# Recognizing a mixed polar and nonpolar surface on an HhH-GPD domain

The site considered here, on an HhH-GPD domain-containing protein, sets nonpolar side chains among charged groups, amides and exposed backbone. A binder must cover the greasy parts while compensating the polar groups for any water it displaces. The candidate is an 81-residue helical minibinder. All structures and binding effects described here are inferred by computation, not observed in experiments.

Target sequence: MNWIPPKSPYNLLQEQLYKNPWKVFVCCIFCNLTRRKQAEPYFWLFLRIYPTPQAAAMANVEELADMIQPLGLSSRRAKTLIEMSRDYILKDWSNDATKLYGIGKYGSDAYQIFCTNSWRSATPKDGALVNYHKWCLENY

Starting binder sequence: DEEEEEEIYRLAEELIELLAKNRKDVRDMKRRLRRKGLDISESQADQIKDFYEKLKSRGLDEETIVEFMAEGLATILLARR

This is the structural model for those sequences.
């Protein structure tokens, strides 16, 4: 049986993104060190222009950085989005998401929790992921 | 419309081929795109060359690389209109 991550009282963005791991990783990059309310409009704007890793891999880093500049860390975040997307295409990452540029424990935990059947064994440290994961363990 | 979308895709393919081969008529291609309200920066051109070489190093044939990258680039160009 394939895991279908449920809708939770926490209403995390990843709950609607789980079918597309790349979008989960993009979400994590936008929400890293950034409050969801600030990040979410730019996350959706990004996906409107760059709806696929194929498109994001072709992005101009300076134009992307300008687009997301109000969030801060814009040059680093723009580079990360592009290089992660290129790694998504080029690397065999499904068994270890940290192979993707800019994806560390937070992104790897999100992938495990939302996109894999091994979600129970995840050990998240991010507060939102901890809440979601604990709720899932208690209800499923 | 479909006719304009097809033209943008063909321009993207041609641009990628010219960049991959370091052809000197890249400026003319950029001008043709700009006349349609589309702009490709020098830094984006450099990033395209870099990505092409990475795909080639993974053993993909050049025609497949061009088609793949052109689809991605055309997606961006159409979204910005």
């Amino acid at each position: 049986m394939n895991w279908i991550p449920p809708k939770s009282p926490y209403n995390l963005l990843q709950e609607q993104l789980y079918k597309n791991p790349w979008k989960v990783f993009v979400c994590c990059i936008f929400c890293n060190l950034t409050r969801r309310k600030q990040a979410e409009p730019y996350f959706w704007l990004f996906l409107r222009i760059y709806p696929t890793p194929q498109a994001a891999a072709m992005a101009n880093v300076e134009e992307l950085a300008d687009m997301i500049q109000p969030l801060g860390l814009s040059s680093r975040r723009a580079k990360t989005l592009i290089e992660m997307s290129r790694d998504y295409i080029l690397k065999d990452w499904s068994n270890d998401a940290t192979k993707l540029y800019g994806i560390g424990k937070y992104g790897s935990d999100a992938y495990q929790i939302f996109c894999t059947n091994s979600w129970r064994s995840a050990t998240p440290k991010d507060g939102a992921l901890v809440n979601y994961h604990k709720w899932c363990l208690e209800n499923y | 419309d479909e006719e304009e979308e097809e033209e943008i895709y063909r321009l993207a393919e041609e641009l990628i081929e010219l960049l991959a081969k370091n052809r000197k008529d890249v400026r003319d291609m950029k001008r043709r795109l700009r006349r349609k309200g589309l702009d490709i920066s020098e830094s984006q051109a450099d990033q395209i060359k870099d990505f092409y070489e990475k795909l080639k190093s993974r053993g993909l044939d050049e025609e497949t690389i061009v088609e793949f990258m052109a689809e991605g680039l055309a997606t961006i160009l159409l979204a910005r209109r």

The binder approaches mainly through helices 3 and 4. They face a stretch of the target from Ile49 to Glu63 and a target helix bearing Arg86, Ile89 and Leu90. Each variant carries one edit to the binder and is compared with the template, the best design up to that point.

## 1. p.Thr64Glu

If p.Thr64Glu is introduced, the predicted verdict for binding is essentially no change. Neither threonine nor glutamate makes a steady target contact from this position in helix 4, so the added charge has no evident partner. The template keeps Thr64.

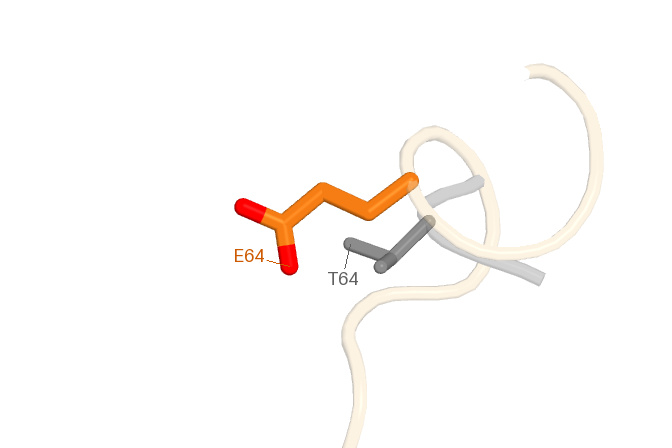
The p.Thr64Glu edit, with no target residue near enough to draw; close-ups show the old side chain in gray, the new in orange and target residues in blue. In every panel, a dashed line is a polar contact in that particular model; the text counts only contacts that most of the models share.

## 2. p.Lys54Leu

The predicted affinity conferred by p.Lys54Leu trails that of the template. Lys54, in helix 3, lies against the target's Leu90, and leucine reaches both Leu90 and Arg86. However, the binder's Phe51 and Leu55 lose their hold on Leu90. The branched side chain may disturb its neighbors' packing, at a cost that new contacts elsewhere do not repay. Lysine stays.

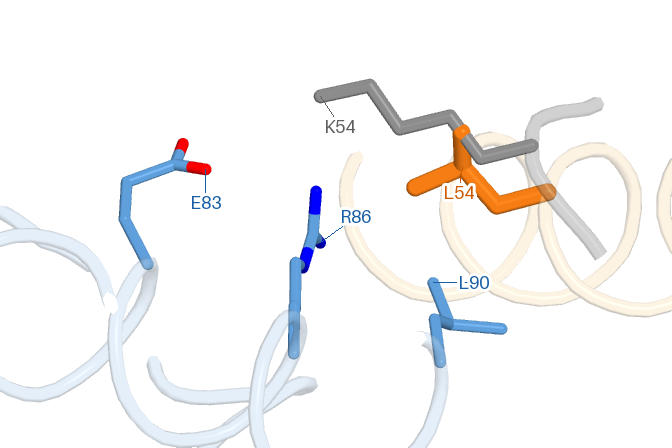
The p.Lys54Leu edit with target residues Glu83, Arg86 and Leu90.

## 3. p.Gln44Leu

Should p.Gln44Leu be adopted, the target is expected to be held far more weakly. Gln44, in helix 3, hydrogen-bonds to the backbone of the target's Met58 and rests against its Asn60. Leucine preserves the Asn60 contact but has no polar group to offer the backbone. A new bond from the binder's Gln47 to the target's Ala59 backbone apparently cannot compensate, and the edit is dropped.

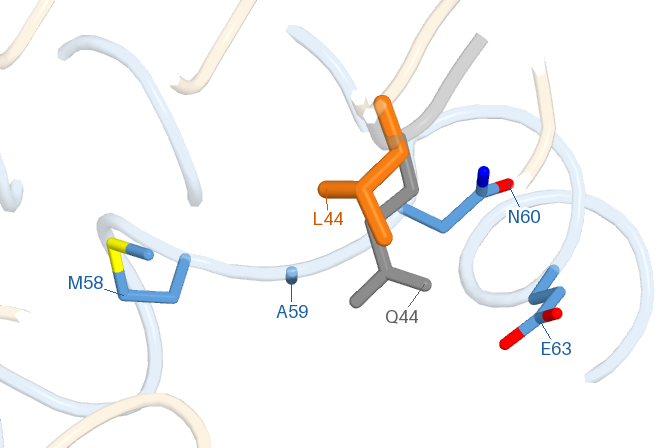
The p.Gln44Leu edit with target residues Met58, Ala59, Asn60 and Glu63.

## 4. p.Glu71Thr

Following p.Glu71Thr, modelled binding is about the same. Glu71, in helix 4, hydrogen-bonds to the target's Gln54, whereas threonine simply packs against that residue. The two interactions seem to be of similar worth here, and the template is unchanged.

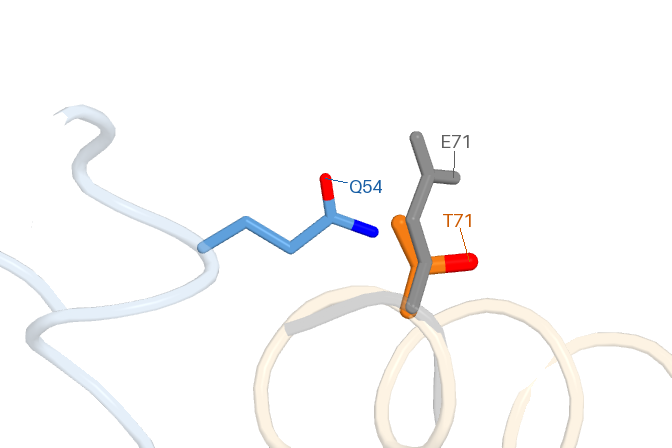
The p.Glu71Thr edit with the target's Gln54.

## 5. p.Gln44Glu

The edit p.Gln44Glu is a large predicted loss for binding. The variant has no reliable docked arrangement, so its contacts cannot be read. Glutamate has nearly the shape of glutamine but, when ionized, cannot donate a hydrogen bond. Leucine also lacks a donor, which suggests that the backbone of the target's Met58 needs the amide NH₂ of the binder's Gln44. Glutamine remains.

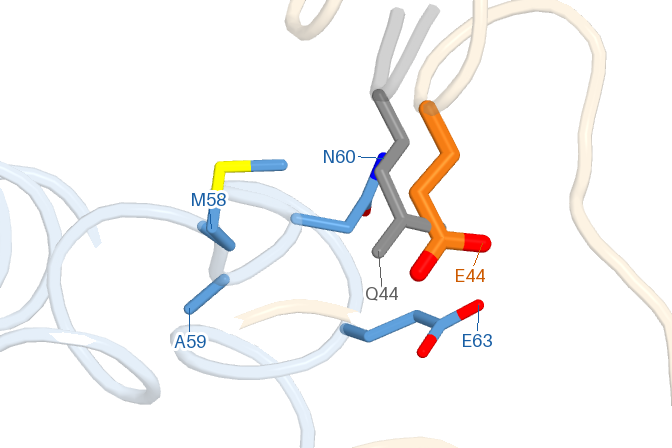
The p.Gln44Glu edit with target residues Met58, Ala59, Asn60 and Glu63.

## 6. p.Phe68His

With p.Phe68His, the computed verdict for binding is impairment. Phe68, in helix 4, lies against the target's Gln54 and Ile89, and its backbone hydrogen-bonds to Gln54. Histidine only grazes Gln54 and leaves Ile89 altogether. The smaller, more polar ring probably covers this surface less well, and it is not retained.

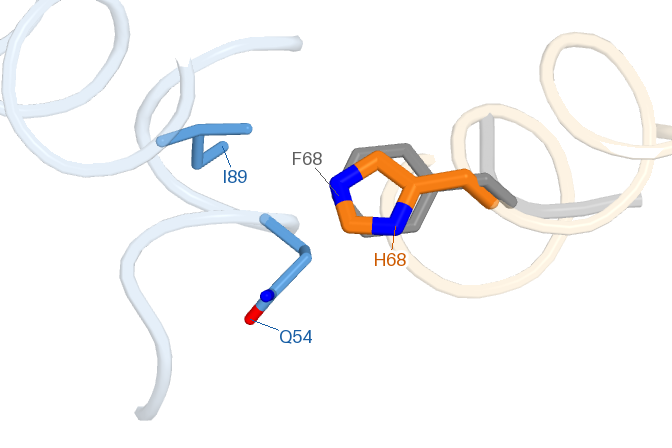
The p.Phe68His edit with target residues Gln54 and Ile89.

## 7. p.Gln47Ser

The modelled affinity conferred by p.Gln47Ser exceeds that of the template. Gln47, in helix 3, hydrogen-bonds to the target's Arg86 through its backbone alone. Serine keeps that bond and adds one from its side chain. A short hydroxyl-bearing residue can plausibly meet the guanidinium group while giving up little conformational freedom. Ser47 enters the template.

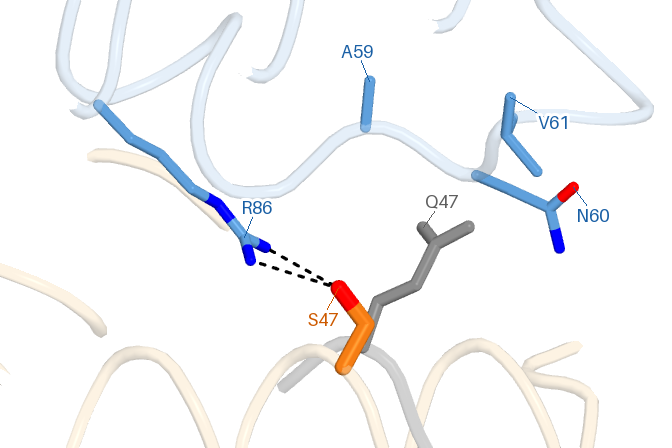
The p.Gln47Ser edit with target residues Ala59, Asn60, Val61 and Arg86.

## 8. p.Phe51His

Should p.Phe51His be adopted, the predicted hold on the target is far weaker. From helix 3, Phe51 ties both parts of the site together, touching the target's Ala57 and Met58 on one side and Arg86, Ile89 and Leu90 on the other. The histidine variant cannot be placed with confidence. Burying polar ring nitrogens in this largely nonpolar setting is likely to be costly, and Phe51 is kept.

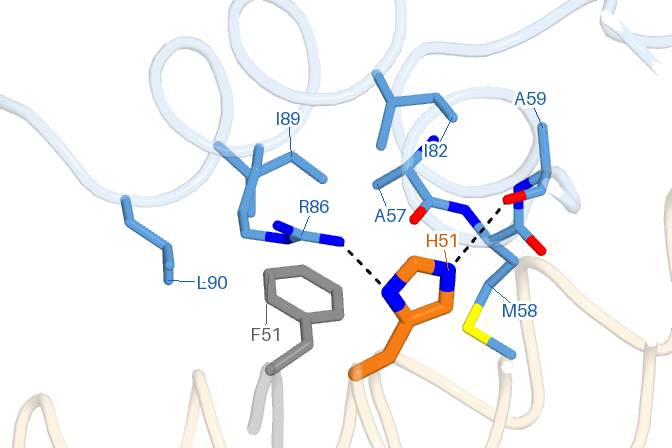
The p.Phe51His edit with target residues Ala57, Met58, Ala59, Ile82, Arg86, Ile89 and Leu90.

## 9. p.Ala79Gln

After p.Ala79Gln, binding is computed to be virtually unaltered. Both side chains touch the target's Ile49 from helix 4, and the longer glutamine finds no further partner. The position appears to have room to spare, but the template retains alanine.

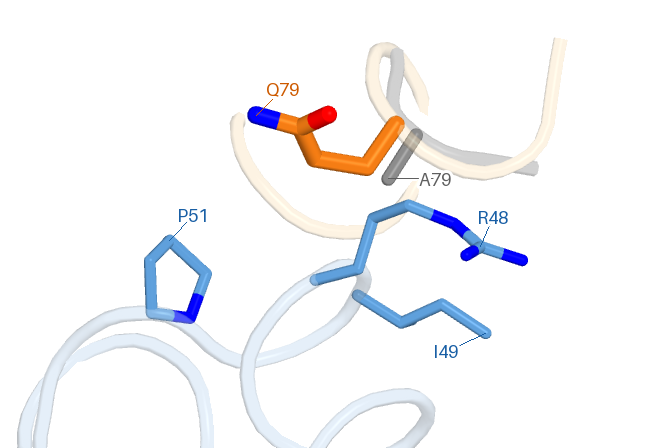
The p.Ala79Gln edit with target residues Arg48, Ile49 and Pro51.

## 10. p.Phe68His

On the Ser47 template, p.Phe68His is a predicted loss for binding. Histidine again exchanges packing on the target's Gln54 and Ile89 for a glancing contact with Gln54. The binder's Phe51 also parts from Ile89, so both phenyl contacts with that residue are gone. The edit is set aside.

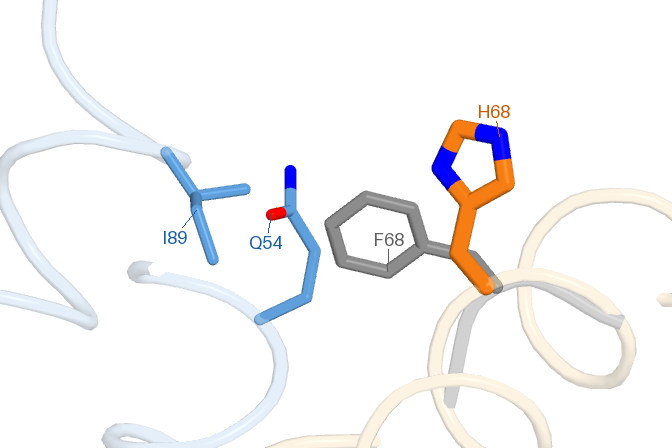
The p.Phe68His edit with target residues Gln54 and Ile89.

## 11. p.Asp50Glu

If p.Asp50Glu is introduced, the predicted verdict is severe impairment. Asp50, in helix 3, forms a salt bridge with the target's Arg86 in the starting design but only brushes it in this template. Glutamate restores the bridge, while the binder's Arg58 loses its packing on the target's Leu90. These contacts do not readily explain so large a decline. Aspartate stays.

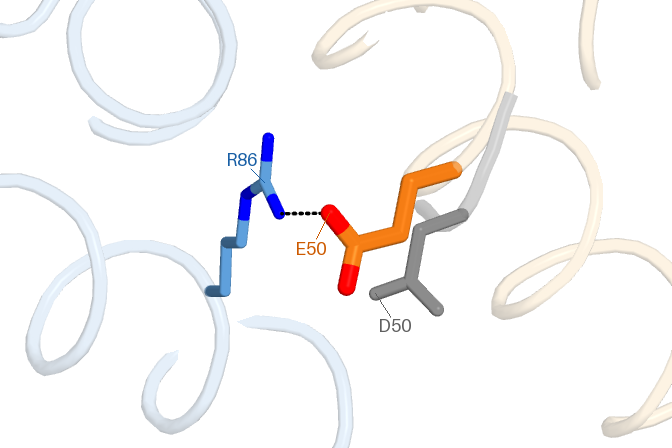
The p.Asp50Glu edit with the target's Arg86.

## 12. p.Ile76Leu

The affinity computed for p.Ile76Leu falls far below that of the template. Ile76, in helix 4, fits against the target's Tyr50, Ala55 and Met58. Leucine keeps Tyr50 and Met58 but misses Ala55. Because the two residues are isomers of similar hydrophobicity, the likely cause is shape: moving the branch one carbon outward spoils a close fit. Isoleucine is retained.

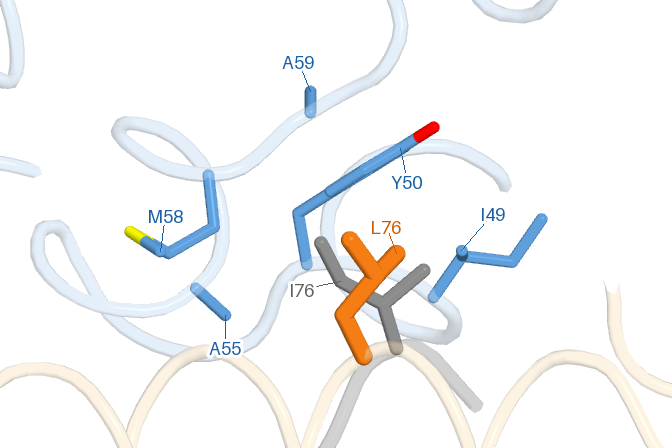
The p.Ile76Leu edit with target residues Ile49, Tyr50, Ala55, Met58 and Ala59.

## 13. p.Leu55His

Should p.Leu55His be adopted, a much weaker grip on the target is expected. Leu55, in helix 3, meets the target's Leu90 in a simple aliphatic contact. With histidine, no dependable model of the complex emerges. A flat, polar ring presumably suits this nonpolar partner poorly, and the template keeps leucine.

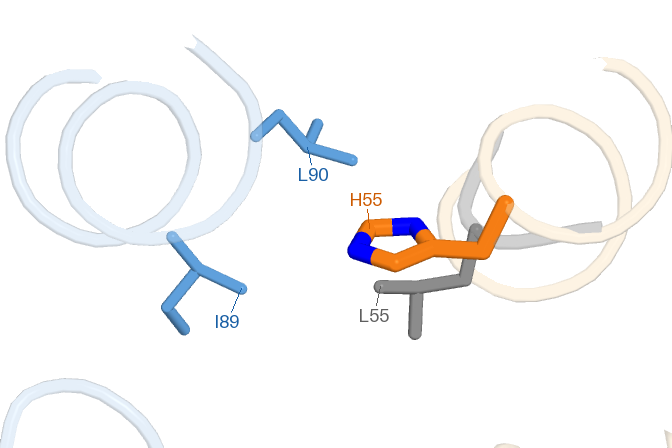
The p.Leu55His variant laid onto the earlier design's pose, with target residues Ile89 and Leu90.

## 14. p.Phe68Asn

Following p.Phe68Asn, predicted binding is reduced. Like histidine, asparagine makes only slight contact with the target's Gln54 and does not reach Ile89. Both replacements are smaller and more polar than phenylalanine, so the benefit of Phe68 may lie in size, hydrophobicity or both. It remains in place.

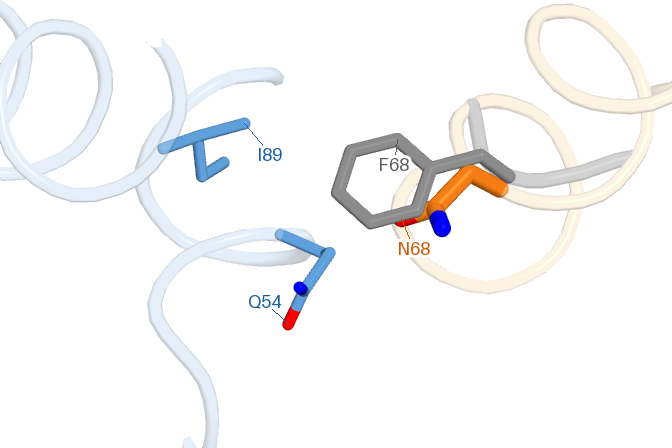
The p.Phe68Asn edit with target residues Gln54 and Ile89.

## 15. p.Glu71Thr

On the Ser47 template, p.Glu71Thr is a computed gain for binding. Here Glu71 has no steady target contact, while threonine packs against the target's Gln54. The binder's Gln44 also gains a hydrogen bond to the target's Ala59 backbone, although its Phe51 loses contact with the target's Ile89.

The same edit is neutral in variant 4, where it removes a hydrogen bond. With no such bond to surrender, the new packing plausibly becomes a net benefit. Thr71 joins Ser47 in the template.

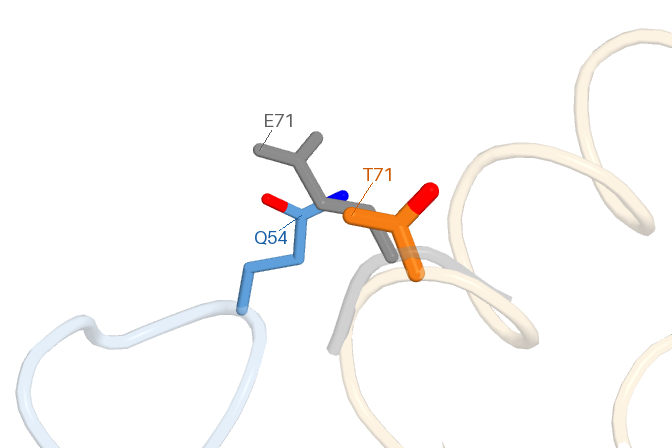
The p.Glu71Thr edit with the target's Gln54.

## 16. p.Asp50Glu

When p.Asp50Glu is introduced alongside Ser47 and Thr71, the modelled verdict is little or no change. Neither acid now contacts the target steadily. The binder's Ser43 and Gln44 gain hydrogen bonds to the target's Glu62 and Asn60, respectively, while the bond to its Ala59 backbone is lost. Glutamate thus helps on neither template, whether or not it forms a salt bridge, and Asp50 stays.

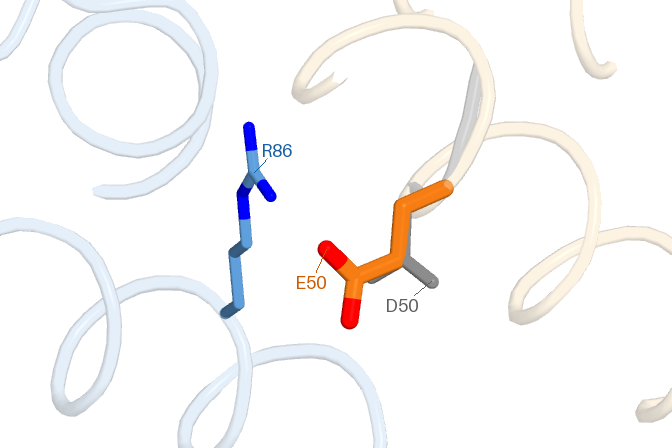
The p.Asp50Glu edit with the target's Arg86.

## 17. p.Lys54Leu

The affinity predicted for p.Lys54Leu trails that of the current template by a wide margin. As before, leucine touches the target's Arg86 and Leu90, and the binder's Phe51 loses Leu90, though it regains Ile89. The binder's Gln44 also gives up the target's Ala59 and Asn60, while Ser47 picks up the Ala59 backbone. This rearrangement seems to cost more than it returns, and the edit is discarded.

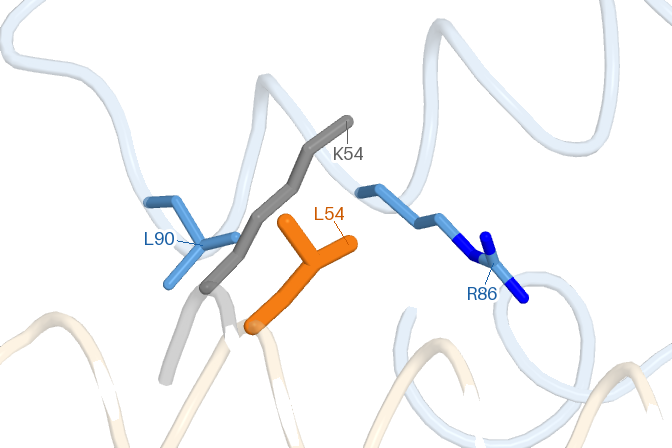
The p.Lys54Leu edit with target residues Arg86 and Leu90.

## 18. p.Lys54Glu

Should p.Lys54Glu be adopted, the target is predicted to be held much less tightly. Glutamate still lies against the target's Leu90. The binder's Ser43 gains a bond to the target's Glu62, and its Gln44 loses the one to Ala59, which hardly explains the size of the effect. Since leucine and glutamate both fare poorly, lysine's positive charge or long, flexible chain may be what matters. Lys54 is kept.

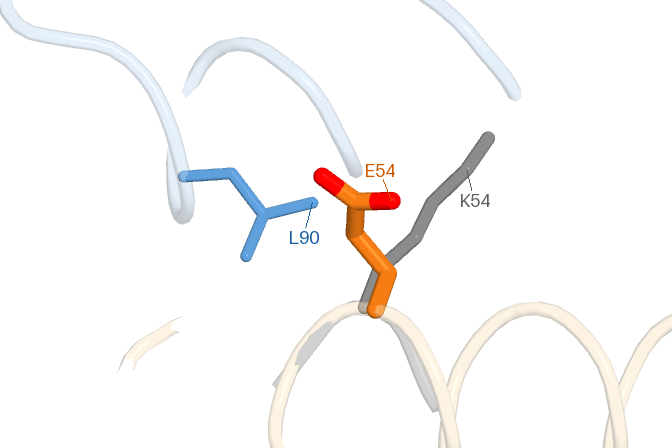
The p.Lys54Glu edit with the target's Leu90.

## The resulting design and the preferences of the site

The best design is variant 15, carrying p.Gln47Ser + p.Glu71Thr. Its interface is modelled with confidence, and it is predicted to bind far better than the starting design.

Final binder sequence: DEEEEEEIYRLAEELIELLAKNRKDVRDMKRRLRRKGLDISESQADSIKDFYEKLKSRGLDEETIVEFMATGLATILLARR

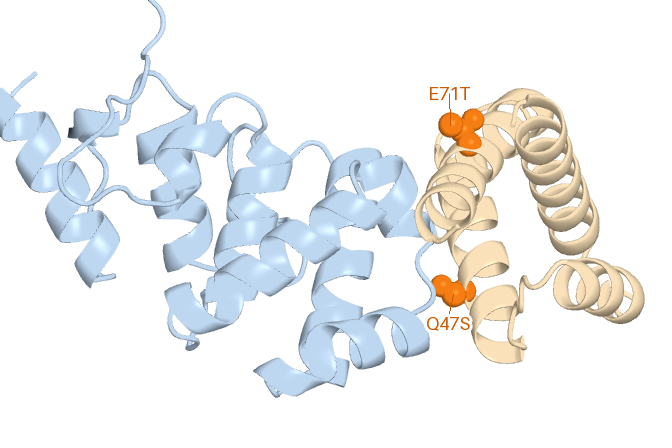
The whole final complex, with the target in pale blue, the binder in pale orange and side chains that differ from the start as orange spheres.

The predictions favor a closely fitted nonpolar center. The binder's Phe51 spans the target's Met58 and Leu90, its Leu55 meets Leu90, its Phe68 covers Gln54 and Ile89, and its β-branched Ile76 fits against Tyr50, Ala55 and Met58.

Around that center, they favor a hydrogen-bond donor at binder position 44, where glutamine engages the target's Met58 and Ala59 backbone. They also favor serine at 47 to meet the target's Arg86, lysine at 54 beside its Leu90 and, with Ser47 present, threonine at 71 against its Gln54. Binder positions 64 and 79 tolerate the replacements tried.

The predictions argue against polar substitutes for the binder's Phe51, Leu55 and Phe68, against leucine at 76, and against leucine or glutamate at 44 and 54. Lengthening Asp50 to reach the target's Arg86 brings no computed benefit. The favored side chains are those that match their partners in shape and polarity while preserving the contacts around them.